# Designing a minibinder for a CheW-like domain

The target is a CheW-like domain-containing protein from Eubacteriales.

Target sequence: MSMEEQKFVIFQLADQRYGMHLMRVNGIEQDYHVIPVPNAPEGISGIINLRGIVIPVYSLRERFGMNPRIDNPGKSLLVTNSHGTLLAYEVDAVEEIEEVSKECINPMPSVASNEETSFMEWVLHIGNDIVIAINVDKVLSEDAKQLVDQLIEENQ

Starting binder: GEIEKLIEAFSRGDLKKVESLLSKDERKVFKPFLPFARILLKKGKTREVLEELAIIFEAFLKIYQKFFNQ

Modelled complex:
């Protein structure tokens, strides 16, 4: 077995770097218009229409306990796929794609994992930095997943 | 304890106080620690939450020391 490397999209929230696995990212959008949705679930700022496909937009700042309302002309959407469901994560900036060697990828220690933080699944060693990588399948709570599914269904 | 003082300074937004309590190694793990603190402190500053945060911070310190303590 040759040395395994995984590719991560590196993004910023509040001047901090984070990662998500490149294989979970279907696209990166920078010129988008979020359509507000009445009574949107917590964290959902609205929807976008991407070539006829309705995709809910989720604020990663809110998920990380940060201030969710920063006007940022450099902001981007990471359009992800979680078991066939498309979801767009709004981030402050997308930086680069990093190839990270297996020995530089650690699982989040189990003592740091609970329902509210389990989406922060990996600790990456990139240069002289430690970078948290998230698992897109775990970002939404179970309640939020149901509301997102309903939102997509209602706006087809 | 010392971790409790760190968390109290963080909860008040006193970043200079937070930095003053950190060793060189601890400063390197503070950024990755911040999202855990932000999320978990929403539950309040109970002893259970403070203990959980201390354990998480120590875990990040171990990861840092494994890769950078040369």
């Amino acid at each position: 077995m040759s040395m395994e490397e995984q590719k991560f999209v590196i993004f910023q929230l509040a001047d901090q770097r984070y990662g998500m696995h490149l294989m979970r990212v279907n696209g990166i959008e920078q010129d988008y218009h979020v359509i507000p949705v009445p009574n949107a679930p917590e964290g959902i700022s609205g929807i976008i229409n991407l070539r006829g496909i309705v995709i809910p937009v989720y604020s990663l700042r809110e998920r990380f306990g940060m201030n969710p309302r920063i006007d940022n002309p450099g902001k981007s959407l990471l359009v992800t796929n979680s078991h066939g469901t498309l979801l767009a994560y709004e981030v402050d900036a997308v930086e680069e794609i990093e190839e990270v060697s297996k020995e530089c990828i650690n699982p989040m220690p189990s003592v740091a994992s609970n329902e509210e933080t389990s989406f922060m699944e990996w600790v990456l060693h990139i240069g002289n930095d430690i970078v948290i990588a998230i698992n897109v399948d775990k970002v939404l709570s179970e309640d939020a997943k149901q509301l997102v599914d309903q939102l997509i269904e209602e706006n087809q | 304890g010392e971790i409790e003082k760190l968390i109290e300074a963080f909860s008040r937004g006193d970043l200079k106080k937070v930095e003053s309590l950190l060793s060189k190694d601890e400063r390197k793990v503070f950024k990755p620690f911040l999202p855990f603190a932000r999320i978990l402190l929403k539950k309040g500053k109970t002893r259970e939450v403070l203990e959980e945060l201390a354990i998480i911070f120590e875990a990040f310190l171990k990861i840092y020391q494994k890769f950078f303590n040369q």

All structures here are computed, so every effect on binding is a prediction rather than a measurement.

## Helices 3 and 4 of the binder

Problem: In helix 4 of the starting binder, Phe60 rests against the target's Met108. What does F60L do?

Solution: The mutation is predicted to boost binding, and this variant becomes the incumbent, the design to build on and beat. Leu60 keeps the contact and adds target Pro109 and Val123. A smaller, nonaromatic side chain may fit this hydrophobic patch better.

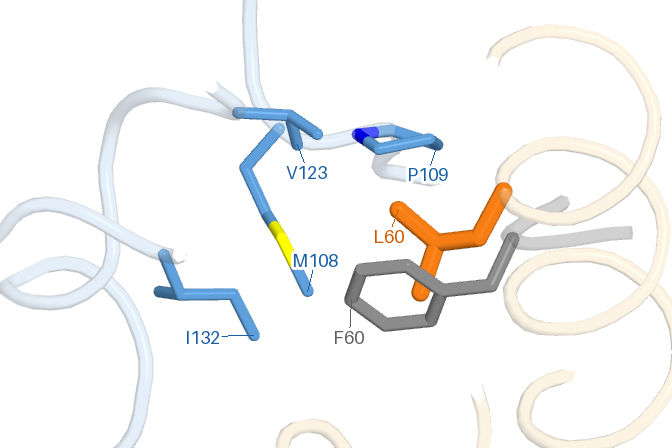
F60L beside target Met108, Pro109, Val123 and Ile132, with the old side chain gray, the new one orange and target residues blue. These views use one predicted model apiece and draw its polar contacts as dashes; the text goes by what most predictions agree on, which may be fewer bonds.

Problem: In the incumbent's helix 3, Lys31 touches target Gln16, and Leu40 touches target Asn114. How does K31T with L40Q fare?

Solution: The pair is predicted to diminish binding and is dropped. Thr31 still meets Gln16, while Gln40 hydrogen-bonds to Asn114 and touches target Thr117. A lost backbone hydrogen bond from binder Pro32 to target Tyr18 may contribute, but neither mutation can be singled out.

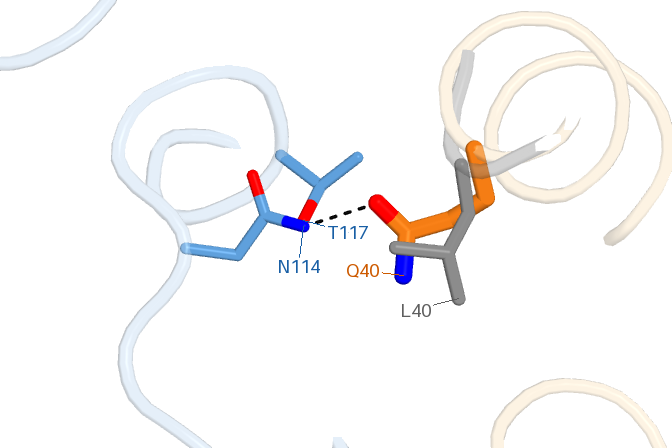
L40Q with target Asn114 and Thr117.

Problem: Binder Lys43 grazes target Asn114, and binder Ile56 lies against target Pro109 and Ser110. What follows from K43P plus I56M?

Solution: Predicted binding diminishes sharply, so the incumbent stays. Pro43 has no lasting target contact, and Met56 shifts to target Val111. Proline may disturb helix 3, or methionine may fit less well than branched isoleucine.

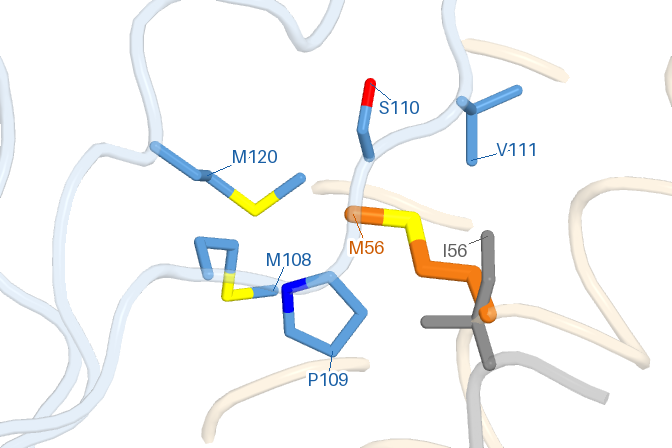
I56M with target Met108, Pro109, Ser110 and Val111.

Problem: Binder Val29 contacts target Ile130, while binder Phe67 contacts target Glu103 and His125. What happens with V29S and F67Y?

Solution: Together they are predicted to diminish binding greatly, and neither is kept. The binder cannot be placed reliably on the target. Both mutations put a hydroxyl on a nonpolar position, which might be costly at either site.

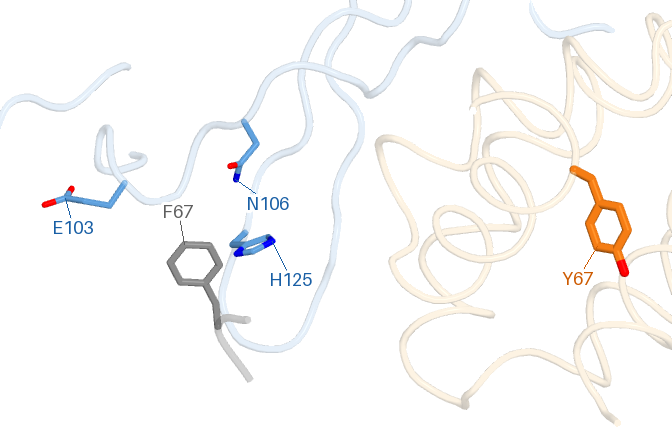
F67Y, overlaid on the earlier design's pose, with target Glu103, Asn106 and His125.

## Along the binder's helix 3

Problem: Binder Ile39 nestles against target Glu116, Thr117 and Phe119. What is the effect of I39T?

Solution: This mutation is predicted to diminish binding, so Ile39 stays. Thr39 retains Glu116 and Thr117 but loses Phe119, suggesting that reaching the aromatic residue takes a larger hydrophobic side chain.

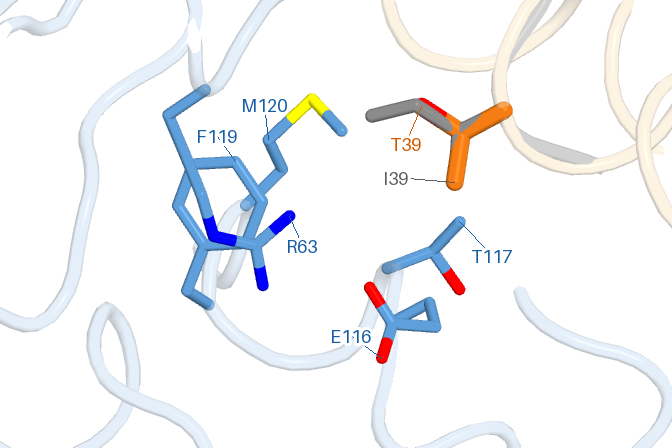
I39T with target Glu116, Thr117 and Phe119.

Problem: Binder Phe36 sits against target Met108, Thr117 and Met120, a turn away from binder Ile39 and its partners Glu116, Thr117 and Phe119. How does F36N with I39L compare?

Solution: Modelled binding is greatly diminished, and the variant is discarded. Asn36 has the same neighbors as before, while Leu39 loses Glu116. A small polar amide probably replaces a ring poorly between methionines, although the leucine may share the blame.

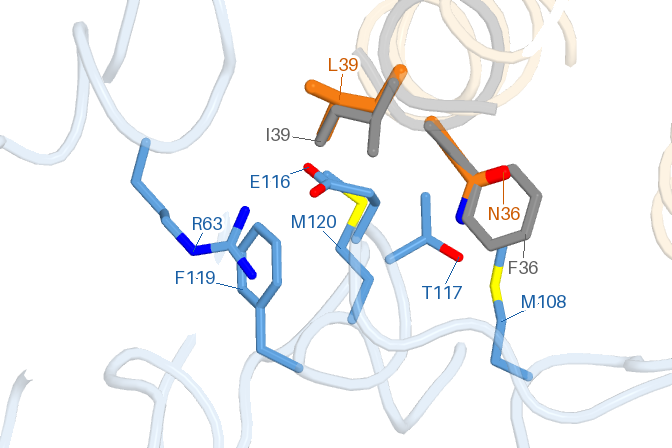
F36N and I39L with target Met108, Glu116, Thr117, Phe119 and Met120.

Problem: Binder Lys28 only brushes target Asn128 and Asp129. What does K28T do?

Solution: It is predicted to diminish binding severely, and Lys28 is retained. No dependable bound arrangement emerges. Lysine's charge may attract Asp129, or threonine may suit the helix poorly; the faint contacts alone do not explain so large an effect.

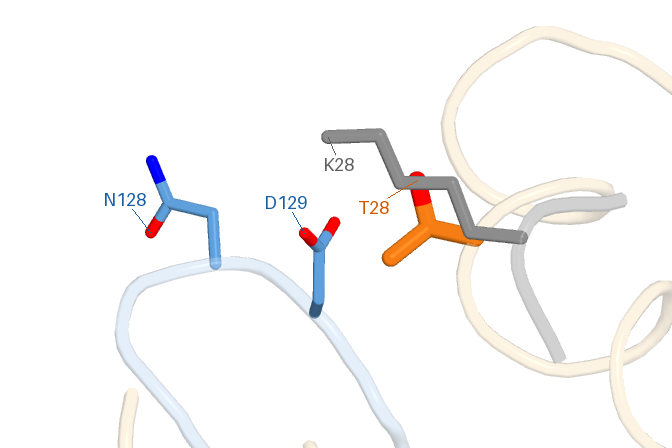
K28T with target Asn128 and Asp129.

Problem: F36Y adds a hydroxyl to the binder ring that meets target Met108, Thr117 and Met120. What is the result?

Solution: Predicted binding is essentially unchanged, and the incumbent keeps Phe36. Tyr36 touches the same residues, so the ring seems to do the work while the hydroxyl is tolerated.

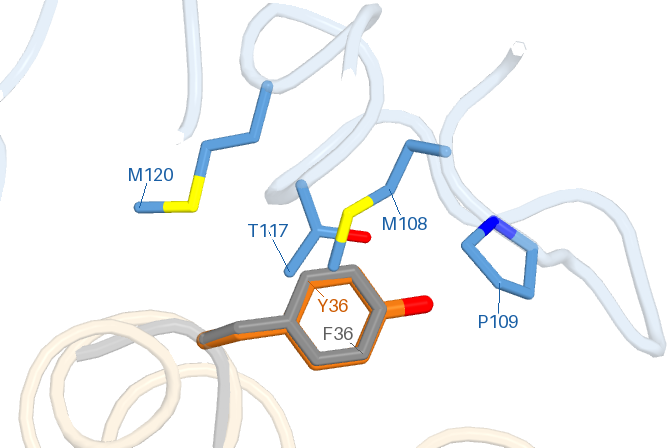
F36Y with target Met108, Thr117 and Met120.

## Around the target's Met108 loop and neighboring strands

Problem: Binder Leu60 contacts target Met108, Pro109 and Val123, and binder Phe68 contacts target His125 and Asn128. What comes of L60F with F68M?

Solution: The combination is predicted to diminish binding strongly and is set aside. Phe60 adds target Ile132, but Met68 loses His125 and only skims Asn128. The earlier comparison already favors leucine at 60, and removing the ring at 68 may add to the cost.

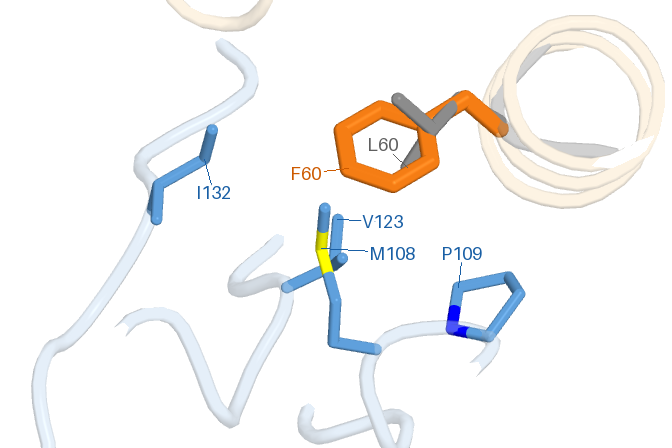
L60F with target Met108, Pro109, Val123 and Ile132.

Problem: Binder Tyr64 leans on target Ile130, a turn beyond where binder Leu60 covers target Met108, Pro109 and Val123. What do L60E and Y64I do?

Solution: They greatly diminish expected binding, leaving the incumbent in place. Glu60 gives up the hydrophobic patch and hydrogen-bonds to target His125, while Ile64 makes no consistent contact. The new bond probably cannot repay the lost nonpolar packing.

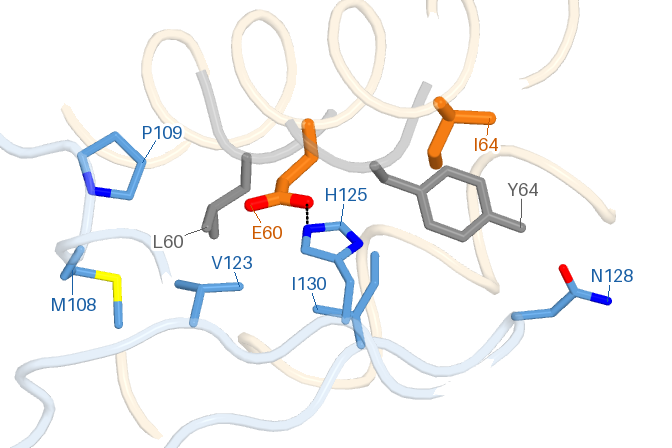
L60E and Y64I with target Met108, Pro109, Val123, His125 and Ile130.

Problem: Binder Leu40 meets target Asn114, and binder Ile56 meets target Pro109 and Ser110. How does L40Q with I56N perform?

Solution: This variant is predicted to diminish binding steeply and is not kept. Its position on the target is uncertain. Losing hydrophobic bulk at 56 is a plausible cause, though L40Q also appears in an earlier unfavorable pair.

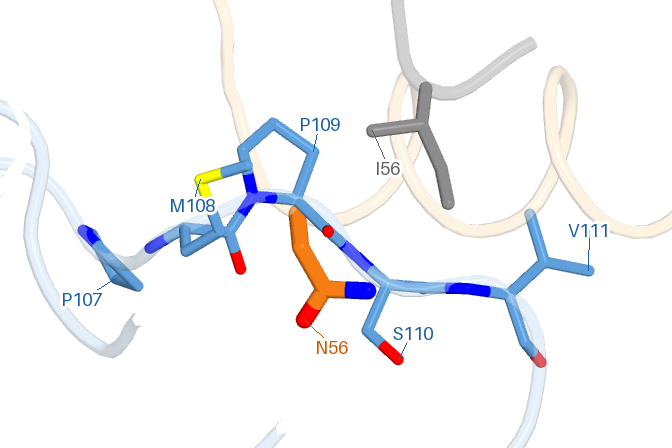
I56N, overlaid on the earlier design's pose, with target Pro109, Ser110 and Val111.

Problem: Target Asn114 is touched by binder Leu40 and, lightly, by binder Lys43. What about L40N with K43L?

Solution: Binding is predicted to stay about level, so the incumbent stands. Asn40 hydrogen-bonds to Asn114, and Leu43 remains a marginal contact. This edge of the interface seems able to trade nonpolar contact for a polar one.

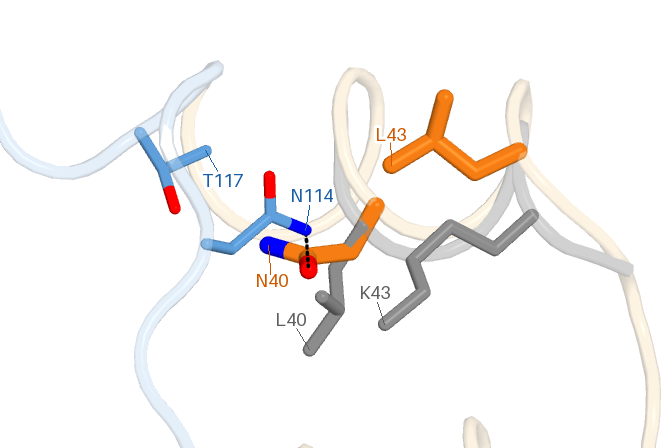
L40N and K43L with target Asn114 and Thr117.

Problem: Binder Phe33 makes only glancing contact with target Met108 and Ile132. What does F33L change?

Solution: Computed binding diminishes sharply, and Phe33 stays. Leu33 makes the same light contacts, while binder Ile63 loses target Pro109. These small changes explain little; the ring may brace the binder's helices from within.

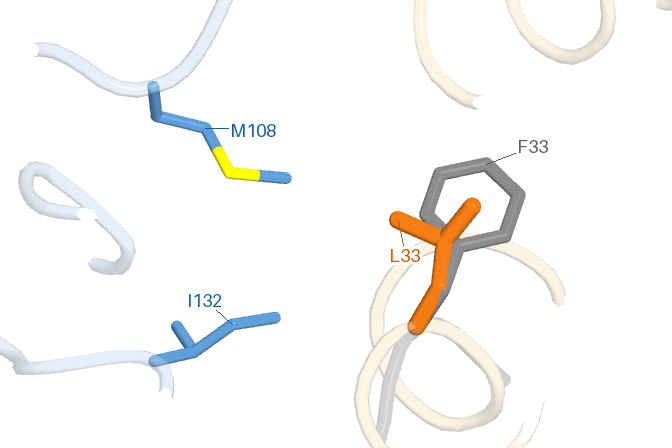
F33L with target Met108 and Ile132.

Problem: F33D puts an acid in place of that same binder ring near target Met108 and Ile132. How does it fare?

Solution: It too is predicted to diminish binding greatly and is dropped. The model yields no trustworthy placement. A charge is probably unwelcome in these nonpolar surroundings, and both mutations at 33 are consistent with a need for the ring's bulk.

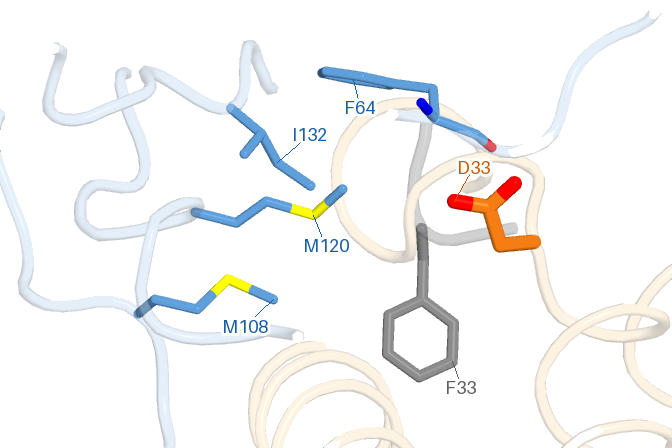
F33D, overlaid on the earlier design's pose, with target Phe64, Met108, Met120 and Ile132.

## Along the binder's helix 4

Problem: Binder Leu60 faces target Met108, Pro109 and Val123, and binder Tyr64 faces target Ile130. What results from L60W plus Y64R?

Solution: The pair is predicted to diminish binding by a wide margin, and the incumbent holds. The bound geometry is unresolved. Tryptophan may crowd a site that favors leucine over phenylalanine, and charged arginine may be a poor partner for Ile130.

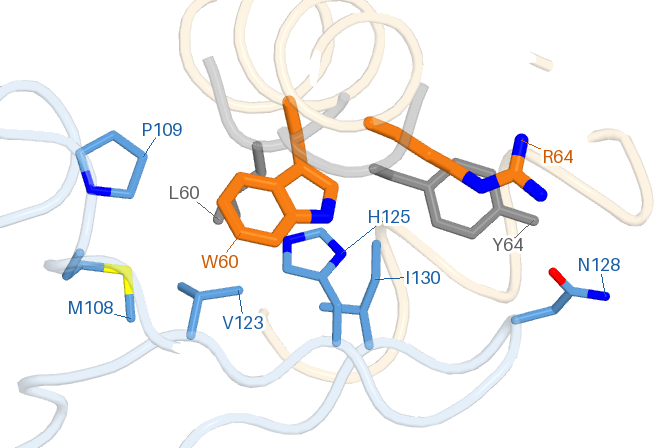
L60W and Y64R with target Met108, Pro109, Val123 and Ile130.

Problem: L60K alters the binder leucine on that same patch, and F67M replaces the binder ring beside target Glu103 and His125. What is their joint effect?

Solution: Predicted binding is heavily diminished, so neither carries forward. No convincing complex forms in the model. Burying a charge at 60 could be costly, as with glutamate, but the missing ring at 67 may also matter.

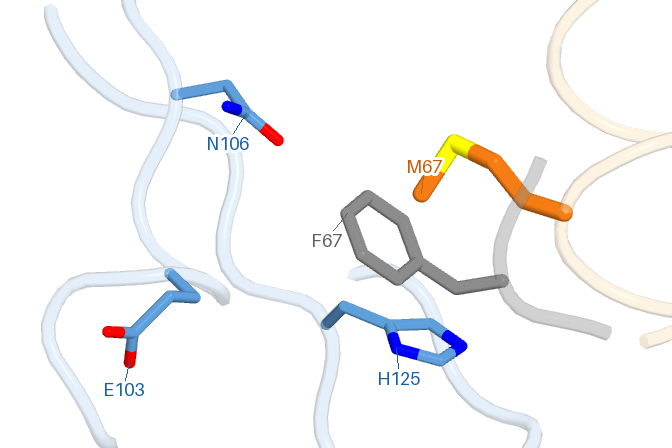
F67M with target Glu103, Asn106 and His125.

Problem: The backbone of binder Pro32 hydrogen-bonds to target Tyr18, and binder Phe67 touches target Glu103 and His125. What do P32A and F67W do?

Solution: They are predicted to boost binding, and the variant becomes the incumbent. Ala32 trades the hydrogen bond for contact with target Ile130 and Ile132. Trp67 hydrogen-bonds to the Glu103 backbone and spreads across target Cys104, Asn106, Val123, Leu124, His125 and Ile130. Its indole offers both a broad face and an NH donor, while alanine may let helix 3 settle closer. Either mutation, or both, could account for the gain.

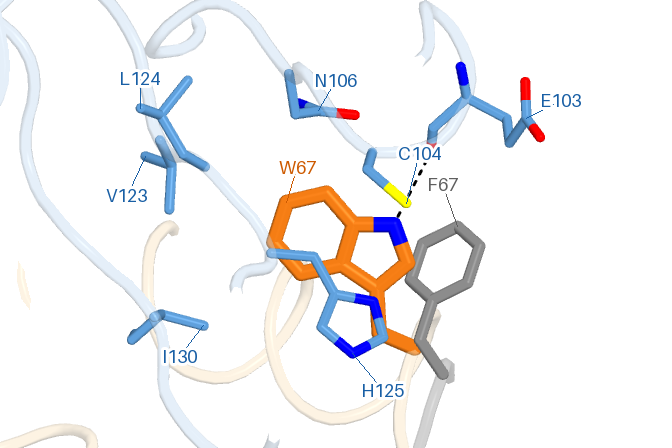
F67W with target Glu103, Cys104, Asn106, Val123, Leu124, His125 and Ile130.

Problem: In this incumbent, Ile56 rests on target Ala112. What happens with I56A?

Solution: The mutation is predicted to diminish binding, so Ile56 remains. Ala56 scarcely reaches target Pro109, and binder Ala32 loses target Ile130 and Ile132. Although binder Leu60 regains target Pro109 and Val123, the missing bulk may shift how the whole binder sits.

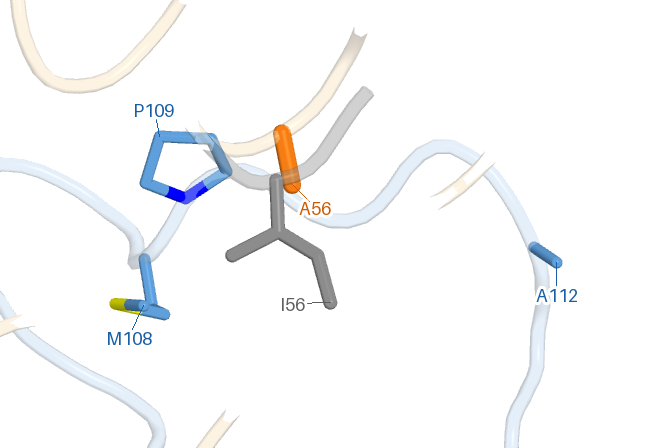
I56A with target Met108, Pro109 and Ala112.

## The whole interface

The best design carries P32A, F60L and F67W, which together are predicted to boost binding greatly over the start. Its interface is modelled with confidence.

Final binder: GEIEKLIEAFSRGDLKKVESLLSKDERKVFKAFLPFARILLKKGKTREVLEELAIIFEALLKIYQKWFNQ

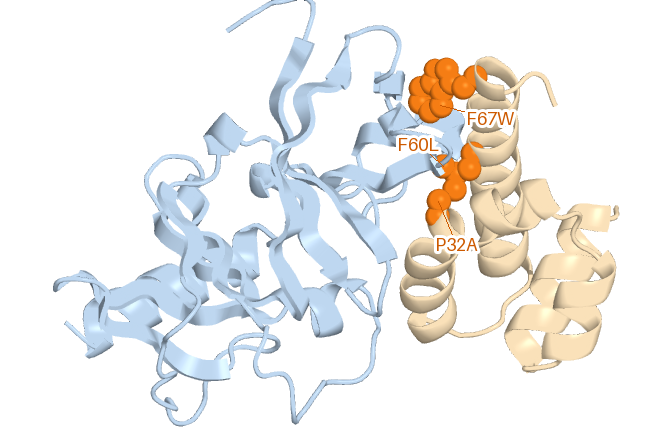
The final complex, with the target pale blue, the binder pale orange and the side chains changed by P32A, F60L and F67W as orange spheres.

The predictions favor a largely hydrophobic face built from the binder's helices 3 and 4. On helix 4, they favor leucine at 60 against target Met108, isoleucine at 56 against target Ala112, and tryptophan at 67 over the target strand bearing Val123 and His125, a choice tested only alongside alanine at 32. Aromatic Tyr64 and Phe68 extend the binder's face toward target Ile130 and His125, although neither is varied alone.

On helix 3, they favor phenylalanine or tyrosine at 36 beside target Met108 and Met120, and isoleucine at 39 reaching target Phe119. Binder Phe33 and Lys28 are worth keeping despite their light contacts when tested, and in the final model Lys28 hydrogen-bonds to the backbone of target Asn128. Binder positions 40 and 43 allow some variation.

The predictions argue against shrinking binder residues 33, 39 or 56. With less certainty, because the evidence comes from paired mutations, they also disfavor a charge or tryptophan at 60, a small polar residue at 36 and proline at 43.